# Fitting a minibinder to a MazG domain

A helical surface that mixes greasy side chains with polar and charged ones poses a chemical problem: a binder must cover the hydrocarbon without stranding groups that need water or a hydrogen bond. Here that surface belonged to a Holdemania protein containing a putative catalytic core domain of the NTP pyrophosphohydrolase MazG. All structures were computer models, and all binding effects were predicted from them rather than measured.

Target sequence: MASFKSNTQIPLDIDGHQFVIDGISKTVMTAVQVITKRSAELVDRKIDANNSVQLLEQVDDMAAICKDFLISILGLVGYEELMSDRVDDVAYLSDVCQYILQEITAAKTARINRMMGRS

The starting 66-residue minibinder, which met the target through helices 1 and 3: MDEKEFADFLYEIREIMKKGPEFGEEELDELKRWIDSKGLSDEQRELVEEYIEIFMFNKFVQASAA

Backbone model:
Amino acid sequence: MASFKSNTQIPLDIDGHQFVIDGISKTVMTAVQVITKRSAELVDRKIDANNSVQLLEQVDDMAAICKDFLISILGLVGYEELMSDRVDDVAYLSDVCQYILQEITAAKTARINRMMGRS
Amino acid sequence: MDEKEFADFLYEIREIMKKGPEFGEEELDELKRWIDSKGLSDEQRELVEEYIEIFMFNKFVQASAA
């Protein structure tokens, strides 16, 4: 008897913290759309003659964009577990978001390869 | 560098990063050399690097969504 098993689960390992997300859930797909849109809006923001104040605001806004994405993906409890021994900094938040986006993209590619009859 | 010069420099960086040319390793190296030439304080350099990160992150996110 032949069977079909859909595997949409994406395991994540973030500094030893283990999570599993559903790569096709509405929550995950919406979070990706939101970070994509908010990031584009942030880079479109103009800077005037007092740019250093606006730069600090942009960096804070990027950190918030990343934090919101991580909460959407991992849940608040998952986010707090990850950040329990860390200071909030935009570089780390950015790196974690990029890792998760890479894993989502890799899972999408793997699904496309399976659909093309590679099995 | 004084605040006026720094604000002008940030504007130039924004214009470079917004043009949307393909940023490979060569382009990033050239930008780093230009930044190094400007006499930035350590604090100013950190801010410039964070600013560039905003644009590099967006390029990554847009590519991932494609």
């Amino acid at each position: 008897m032949a069977s079909f098993k859909s595997n949409t689960q994406i395991p994540l390992d973030i500094d030893g913290h283990q999570f599993v997300i559903d790569g096709i859930s509405k929550t995950v797909m919406t979070a990706v759309q939101v970070i994509t849109k908010r990031s584009a809006e942030l880079v479109d923001r103009k800077i005037d003659a007092n740019n250093s104040v606006q730069l600090l605001e942009q960096v804070d806004d990027m950190a918030a964009i990343c934090k919101d994405f991580l909460i959407s993906i991992l849940g608040l409890v998952g986010y707090e577990e990850l950040m329990s021994d860390r200071v909030d900094d935009v570089a780390y938040l950015s790196d974690v978001c990029q890792y998760i986006l890479q894993e989502i993209t890799a899972a999408k590619t793997a699904r496309i390869n399976r659909m093309m009859g590679r099995s | 560098m004084d605040e006026k010069e720094f604000a002008d420099f940030l504007y130039e960086i924004r214009e470079i990063m917004k043009k949307g040319p393909e940023f490979g390793e060569e382009e990033l190296d050239e930008l780093k050399r230009w930044i190094d030439s400007k006499g930035l304080s350590d604090e100013q350099r950190e801010l410039v690097e964070e600013y560039i990160e905003i644009f590099m992150f967006n390029k990554f996110v847009q590519a991932s969504a494609a």

## 1. F57Q

Binder Phe57, in helix 3, nestled among target Ile35, Ser39, Met62, Cys66, Ser94, Cys97 and Gln98. For predicted binding, the F57Q candidate was severely impaired. It could not be placed reliably, probably because a polar amide poorly replaces a ring in this largely greasy pocket.

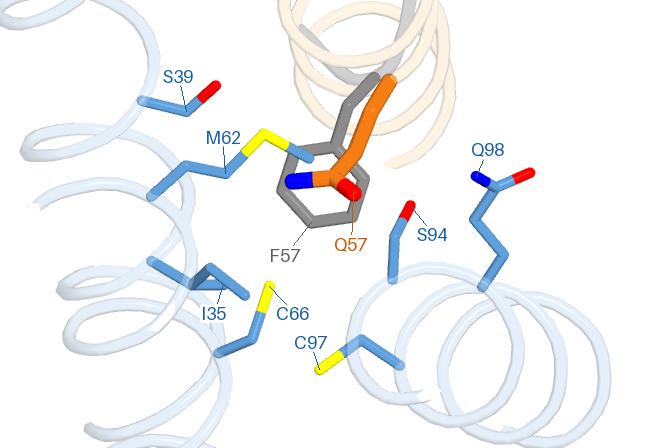
F57Q laid onto the earlier design's pose near target Ile35, Met62 and Cys97, with the old side chain gray, the new one orange and target residues blue. In every panel, a dashed line is a polar contact in that particular model; the discussion ignores those that don't recur across predictions.

## 2. S64H

Binder Ser64, late in helix 3, grazed target Leu101 and Thr105. The predicted effect of S64H was that binding got neither stronger nor weaker. Histidine rested against both residues, and its backbone hydrogen-bonded to Thr105. Burying part of a polar ring may have offset the added contact.

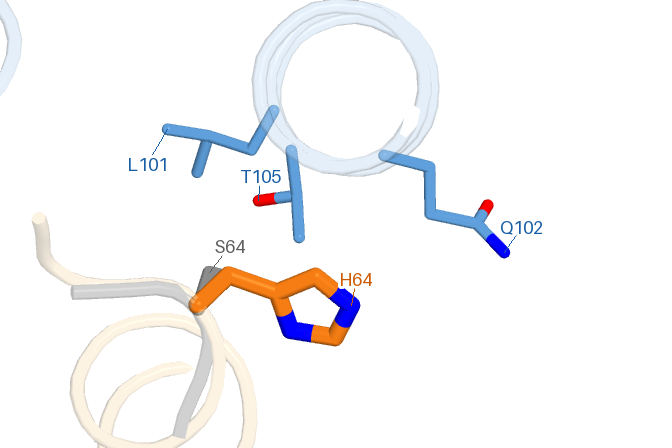
S64H with target Leu101, Gln102 and Thr105.

## 3. Y51M

Binder Tyr51, in helix 3, lay against target Ile47 and Leu55. The prediction flagged Y51M as an affinity loss. Methionine made no lasting contact, and binder Arg14 and Lys18 lost their bonds to target Asp44. Leaving the greasy patch altogether may have contributed.

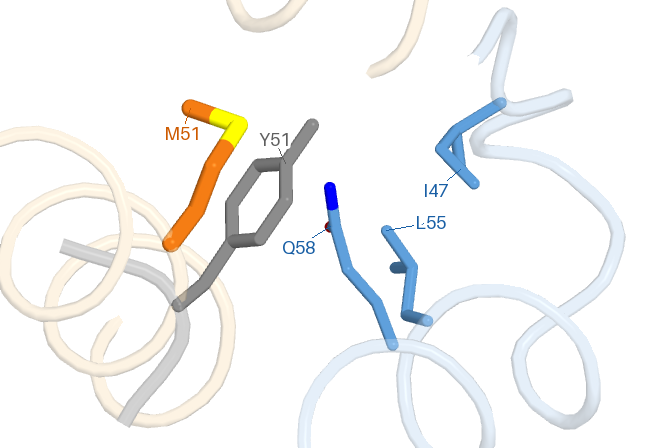
Y51M with target Ile47, Leu55 and Gln58.

## 4. F57N

This swap put asparagine in place of binder Phe57, in the pocket around target Met62 and Cys97. F57N was a heavy loser for modelled binding. No dependable binding position emerged. Like glutamine, asparagine presumably left space unfilled and brought an amide into hydrophobic surroundings.

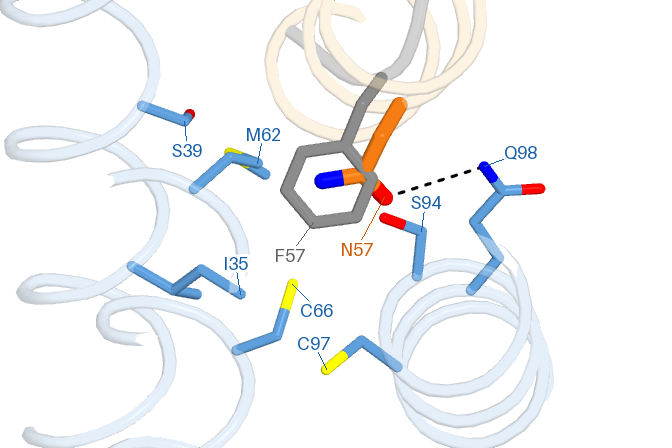
F57N with target Ile35, Met62, Cys66 and Cys97.

## 5. A66W

Binder Ala66, at the chain's end, had no lasting target contact. With A66W, the target was expected to find an essentially unchanged partner. Tryptophan leaned on target Lys108, and binder Leu10 reached target Ile47. Contact from a mobile tail may be worth little.

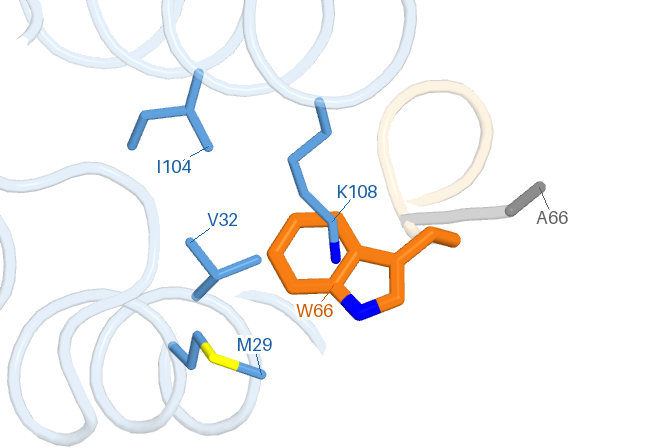
A66W with target Val32, Ile104 and Lys108.

## 6. L10G and F60W

Binder Leu10, in helix 1, touched target Leu55, while binder Phe60, in helix 3, covered target Gln98, Leu101 and Gln102. Predicted binding of the L10G/F60W candidate was badly impaired, and its placement was uncertain. Glycine can weaken a helix and tryptophan can crowd a site, so either could have been responsible.

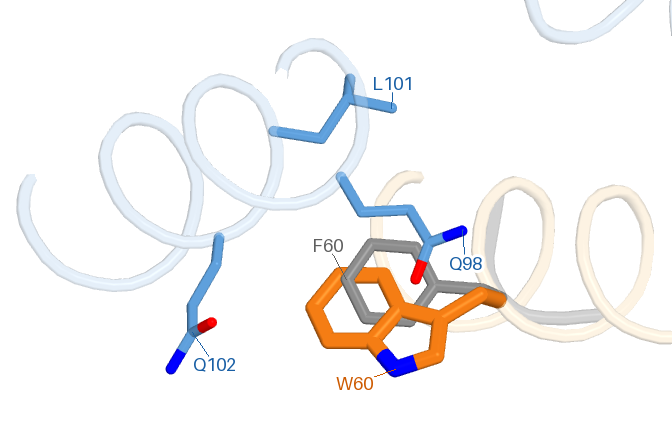
F60W with target Gln98, Leu101 and Gln102.

## 7. F6Y

Binder Phe6, in helix 1, sat against target Ser52. F6Y left computed binding strength about where it was. Tyrosine only brushed target Ser52 and Leu55, suggesting a peripheral position with room for a hydroxyl.

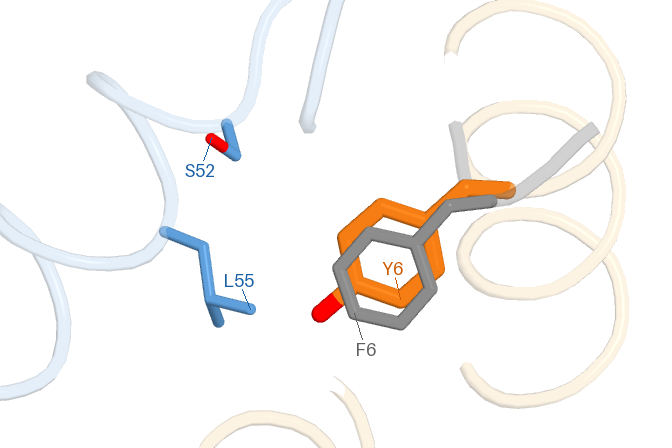
F6Y with target Ser52 and Leu55.

## 8. E3H and A7D

In helix 1, binder Glu3 had no persistent contact and Ala7 touched target Ala49. E3H with A7D was flagged as probably making no difference to predicted affinity. His3 skimmed target Asn50 and Ser52. Asp7 met target Asn50 and Asn51 and hydrogen-bonded with the backbone of Asn51 and Ser52, while binder Leu10 also reached Ser52. Such exposed hydrogen bonds may merely replace bonds to water.

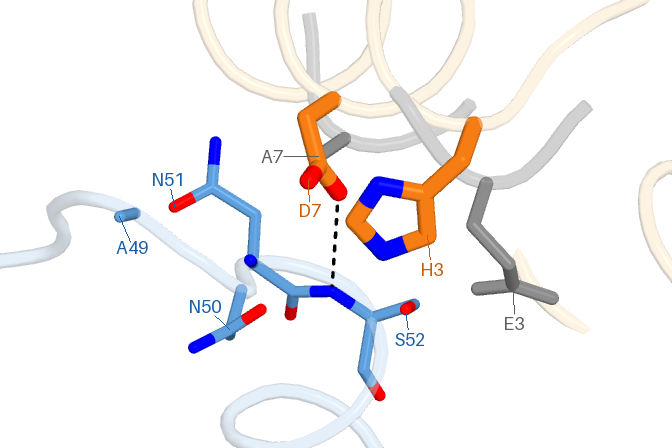
A7D and E3H with target Ala49, Asn50, Asn51 and Ser52.

## 9. L10H and E53K

Binder Leu10 contacted target Leu55, and binder Glu53, in helix 3, hydrogen-bonded to target Ser94. L10H with E53K was a predicted loser for binding. His10 only grazed target Ile47, Ala49 and Leu55, and Lys53 hardly reached target Met62. Looser hydrophobic contact was a plausible cause, but the swaps were not separated.

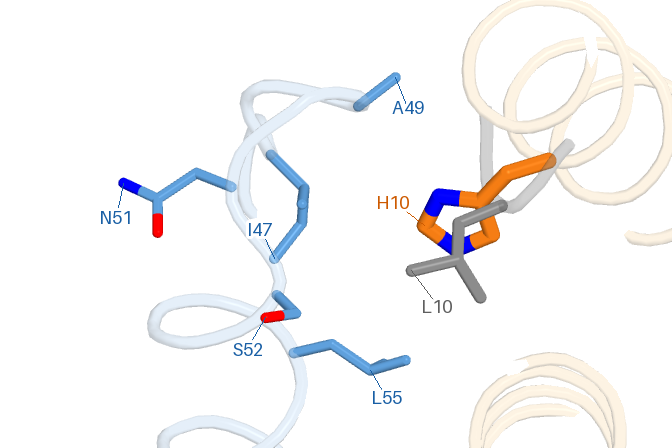
L10H with target Ile47, Ala49 and Leu55.

## 10. Y51V

Here valine replaced binder Tyr51, the neighbor of target Ile47 and Leu55. With Y51V, the target was predicted to find an equally tight partner. Valine stayed lightly in touch with Leu55, and binder Arg14 gained a hydrogen bond to target Gln58, perhaps compensating for the missing ring. The bonds to target Asp44 vanished, as with methionine, so their loss alone did not explain that earlier setback.

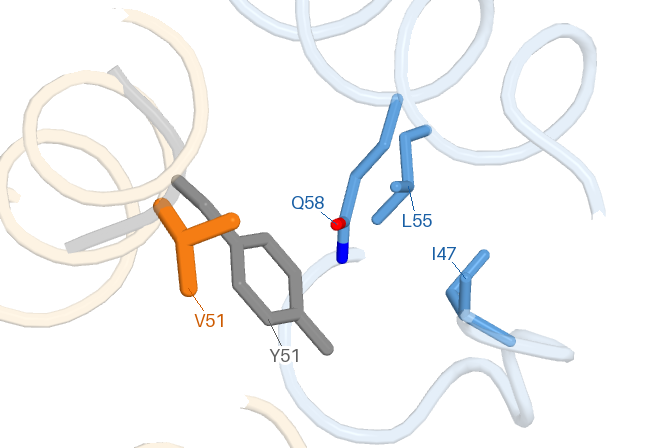
Y51V with target Ile47, Leu55 and Gln58.

## 11. F6A and R14I

Binder Phe6 touched target Ser52. Binder Arg14, also in helix 1, hydrogen-bonded to the backbone of target Asp44 and Arg45 and lay along Lys46. In modelled binding, the F6A/R14I candidate was impaired.

Ala6 lost contact, Ile14 met target Ile47, and binder Lys18 lost its salt bridge to Asp44. Binder Leu10 and Tyr11 reached target Ala49, apparently too little to repay the missing ring and polar bonds.

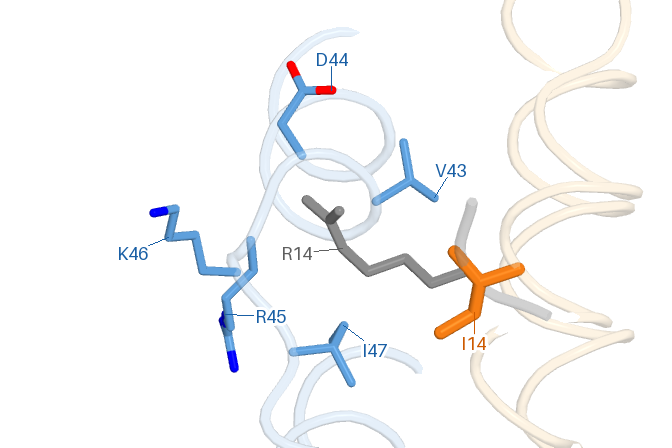
R14I with target Asp44, Arg45, Lys46 and Ile47.

## 12. L10K and F60L

Binder Leu10 rested on target Leu55, and binder Phe60 spanned target Gln98, Leu101 and Gln102. The predicted effect of L10K with F60L was that binding got much weaker. The complex could not be modelled with confidence. A charge beside Leu55, reduced coverage of Leu101, or both could account for this.

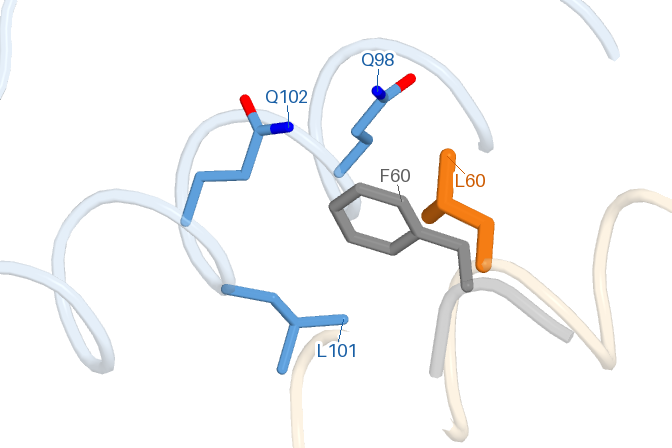
F60L with target Gln98, Leu101 and Gln102.

## 13. L47Q and S64L

In helix 3, binder Leu47 lay against target Leu55 and Leu56, while Ser64 skimmed target Leu101 and Thr105. L47Q with S64L was flagged as a predicted affinity gain, and both swaps were carried forward in the best design so far.

Gln47 kept contact with Leu56, and Leu64 settled against Leu101. Binder Ala7 gained target Asn50 and Ser52, and binder Leu10 gained Leu56, while the bonds to target Asp44 and binder Ile54's contact with target Leu42 disappeared. Leucine pairing with leucine may have helped, as may the rearranged helix 1 contacts, but neither swap was tested alone.

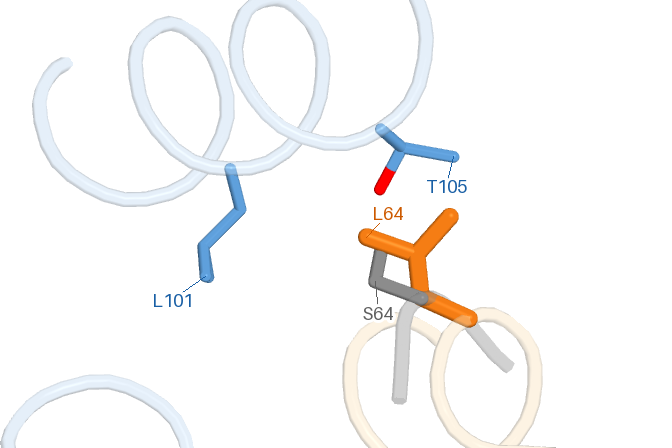
S64L with target Leu101 and Thr105.

## 14. L10K and I54L

Binder Leu10 now touched target Leu55 and Leu56, and binder Ile54, in helix 3, met target Gln58, Val59 and Met62. Against the best design so far, L10K with I54L was a heavy loser for predicted binding.

Lys10 kept only Leu55, and Leu54 traded Val59 for target Leu42 and Val43. Binder Ala7 and Tyr11 also lost contacts. Lysine may have unseated helix 1, although it was again accompanied by a second swap.

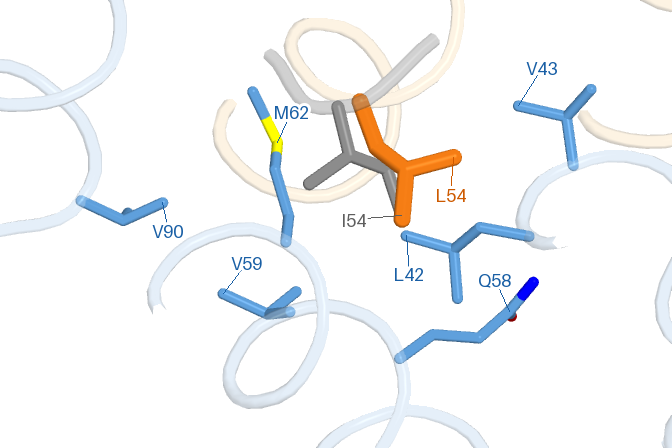
I54L with target Leu42, Val43, Gln58, Val59 and Met62.

## 15. A7V and R14W

Binder Ala7 sat against target Asn50 and Ser52, and binder Arg14 hydrogen-bonded to the backbone of target Arg45. With A7V and R14W, the target was expected to find a far looser partner.

Val7 kept only Ser52, and Trp14 lay on target Ile47 without the hydrogen bond. The salt bridge to target Asp44 and the Leu42 contact returned, but binder Gln47 lost target Leu56 and binder Phe57 lost target Cys66. Added bulk in helix 1 may have shifted the whole binder.

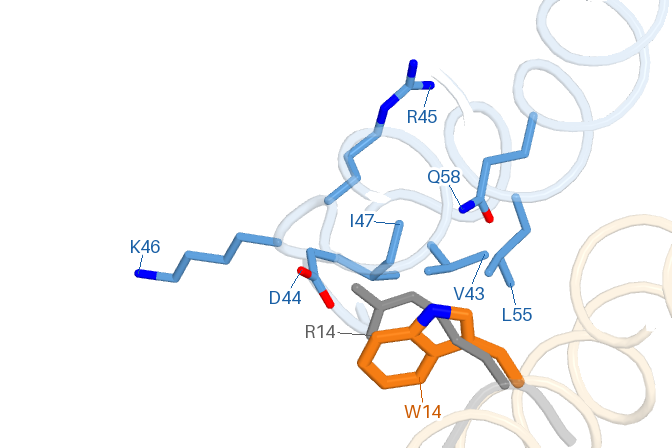
R14W with target Asp44, Arg45, Lys46 and Ile47.

## 16. E53I

Binder Glu53 hydrogen-bonded to target Ser94 but sat near the like charge of target Asp95. Binding of the E53I candidate was predicted to improve, and the swap was kept. Isoleucine rested on target Ala91. Removing repulsion and adding hydrophobic contact probably outweighed both the lost hydrogen bond and binder Glu50's new proximity to target Asp89.

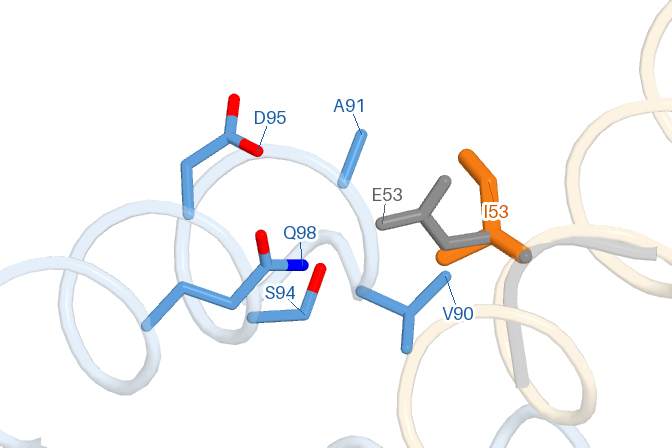
E53I with target Ala91, Ser94 and Asp95.

## What this target wants

The best design overall carried L47Q, E53I and S64L. It had a confidently modelled interface and was predicted to bind far better than the start.

Final sequence: MDEKEFADFLYEIREIMKKGPEFGEEELDELKRWIDSKGLSDEQREQVEEYIIIFMFNKFVQALAA

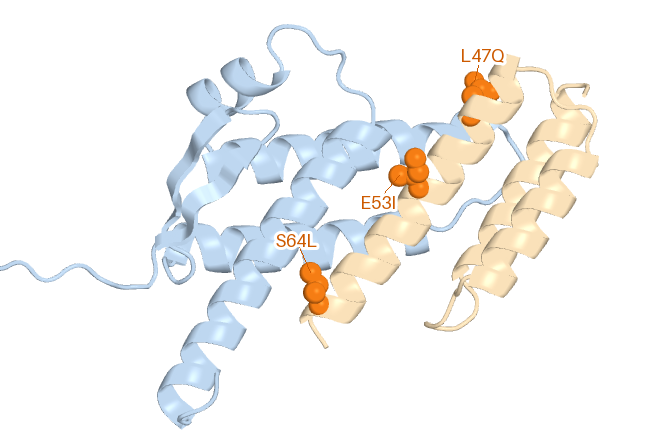
The final complex, with the target pale blue, the binder pale orange and side chains that differ from the start as orange spheres.

The predictions favor a hydrophobic face on binder helix 3, anchored by Phe57 in the pocket around target Met62 and Cys97. They favor isoleucine at binder position 53 beside target Ala91. On evidence from paired swaps only, they also support binder Ile54, Phe60 and Leu64, with Gln47 accommodated. Binder Asn58 and Gln62 supplied hydrogen bonds to target Ser39, Ala40 and Thr36, but were never varied.

In helix 1, the predictions favor keeping Leu10 against target Leu55 and Leu56, and Arg14 for the target's loop backbone, again judging from paired swaps. The salt bridge to target Asp44 appeared dispensable, and added contacts at the binder's ends did not by themselves ensure a gain. The models argue against amides at binder position 57, methionine at 51 and an acid at 53, and more tentatively against glycine or polar residues at 10 and hydrophobic ones at 14.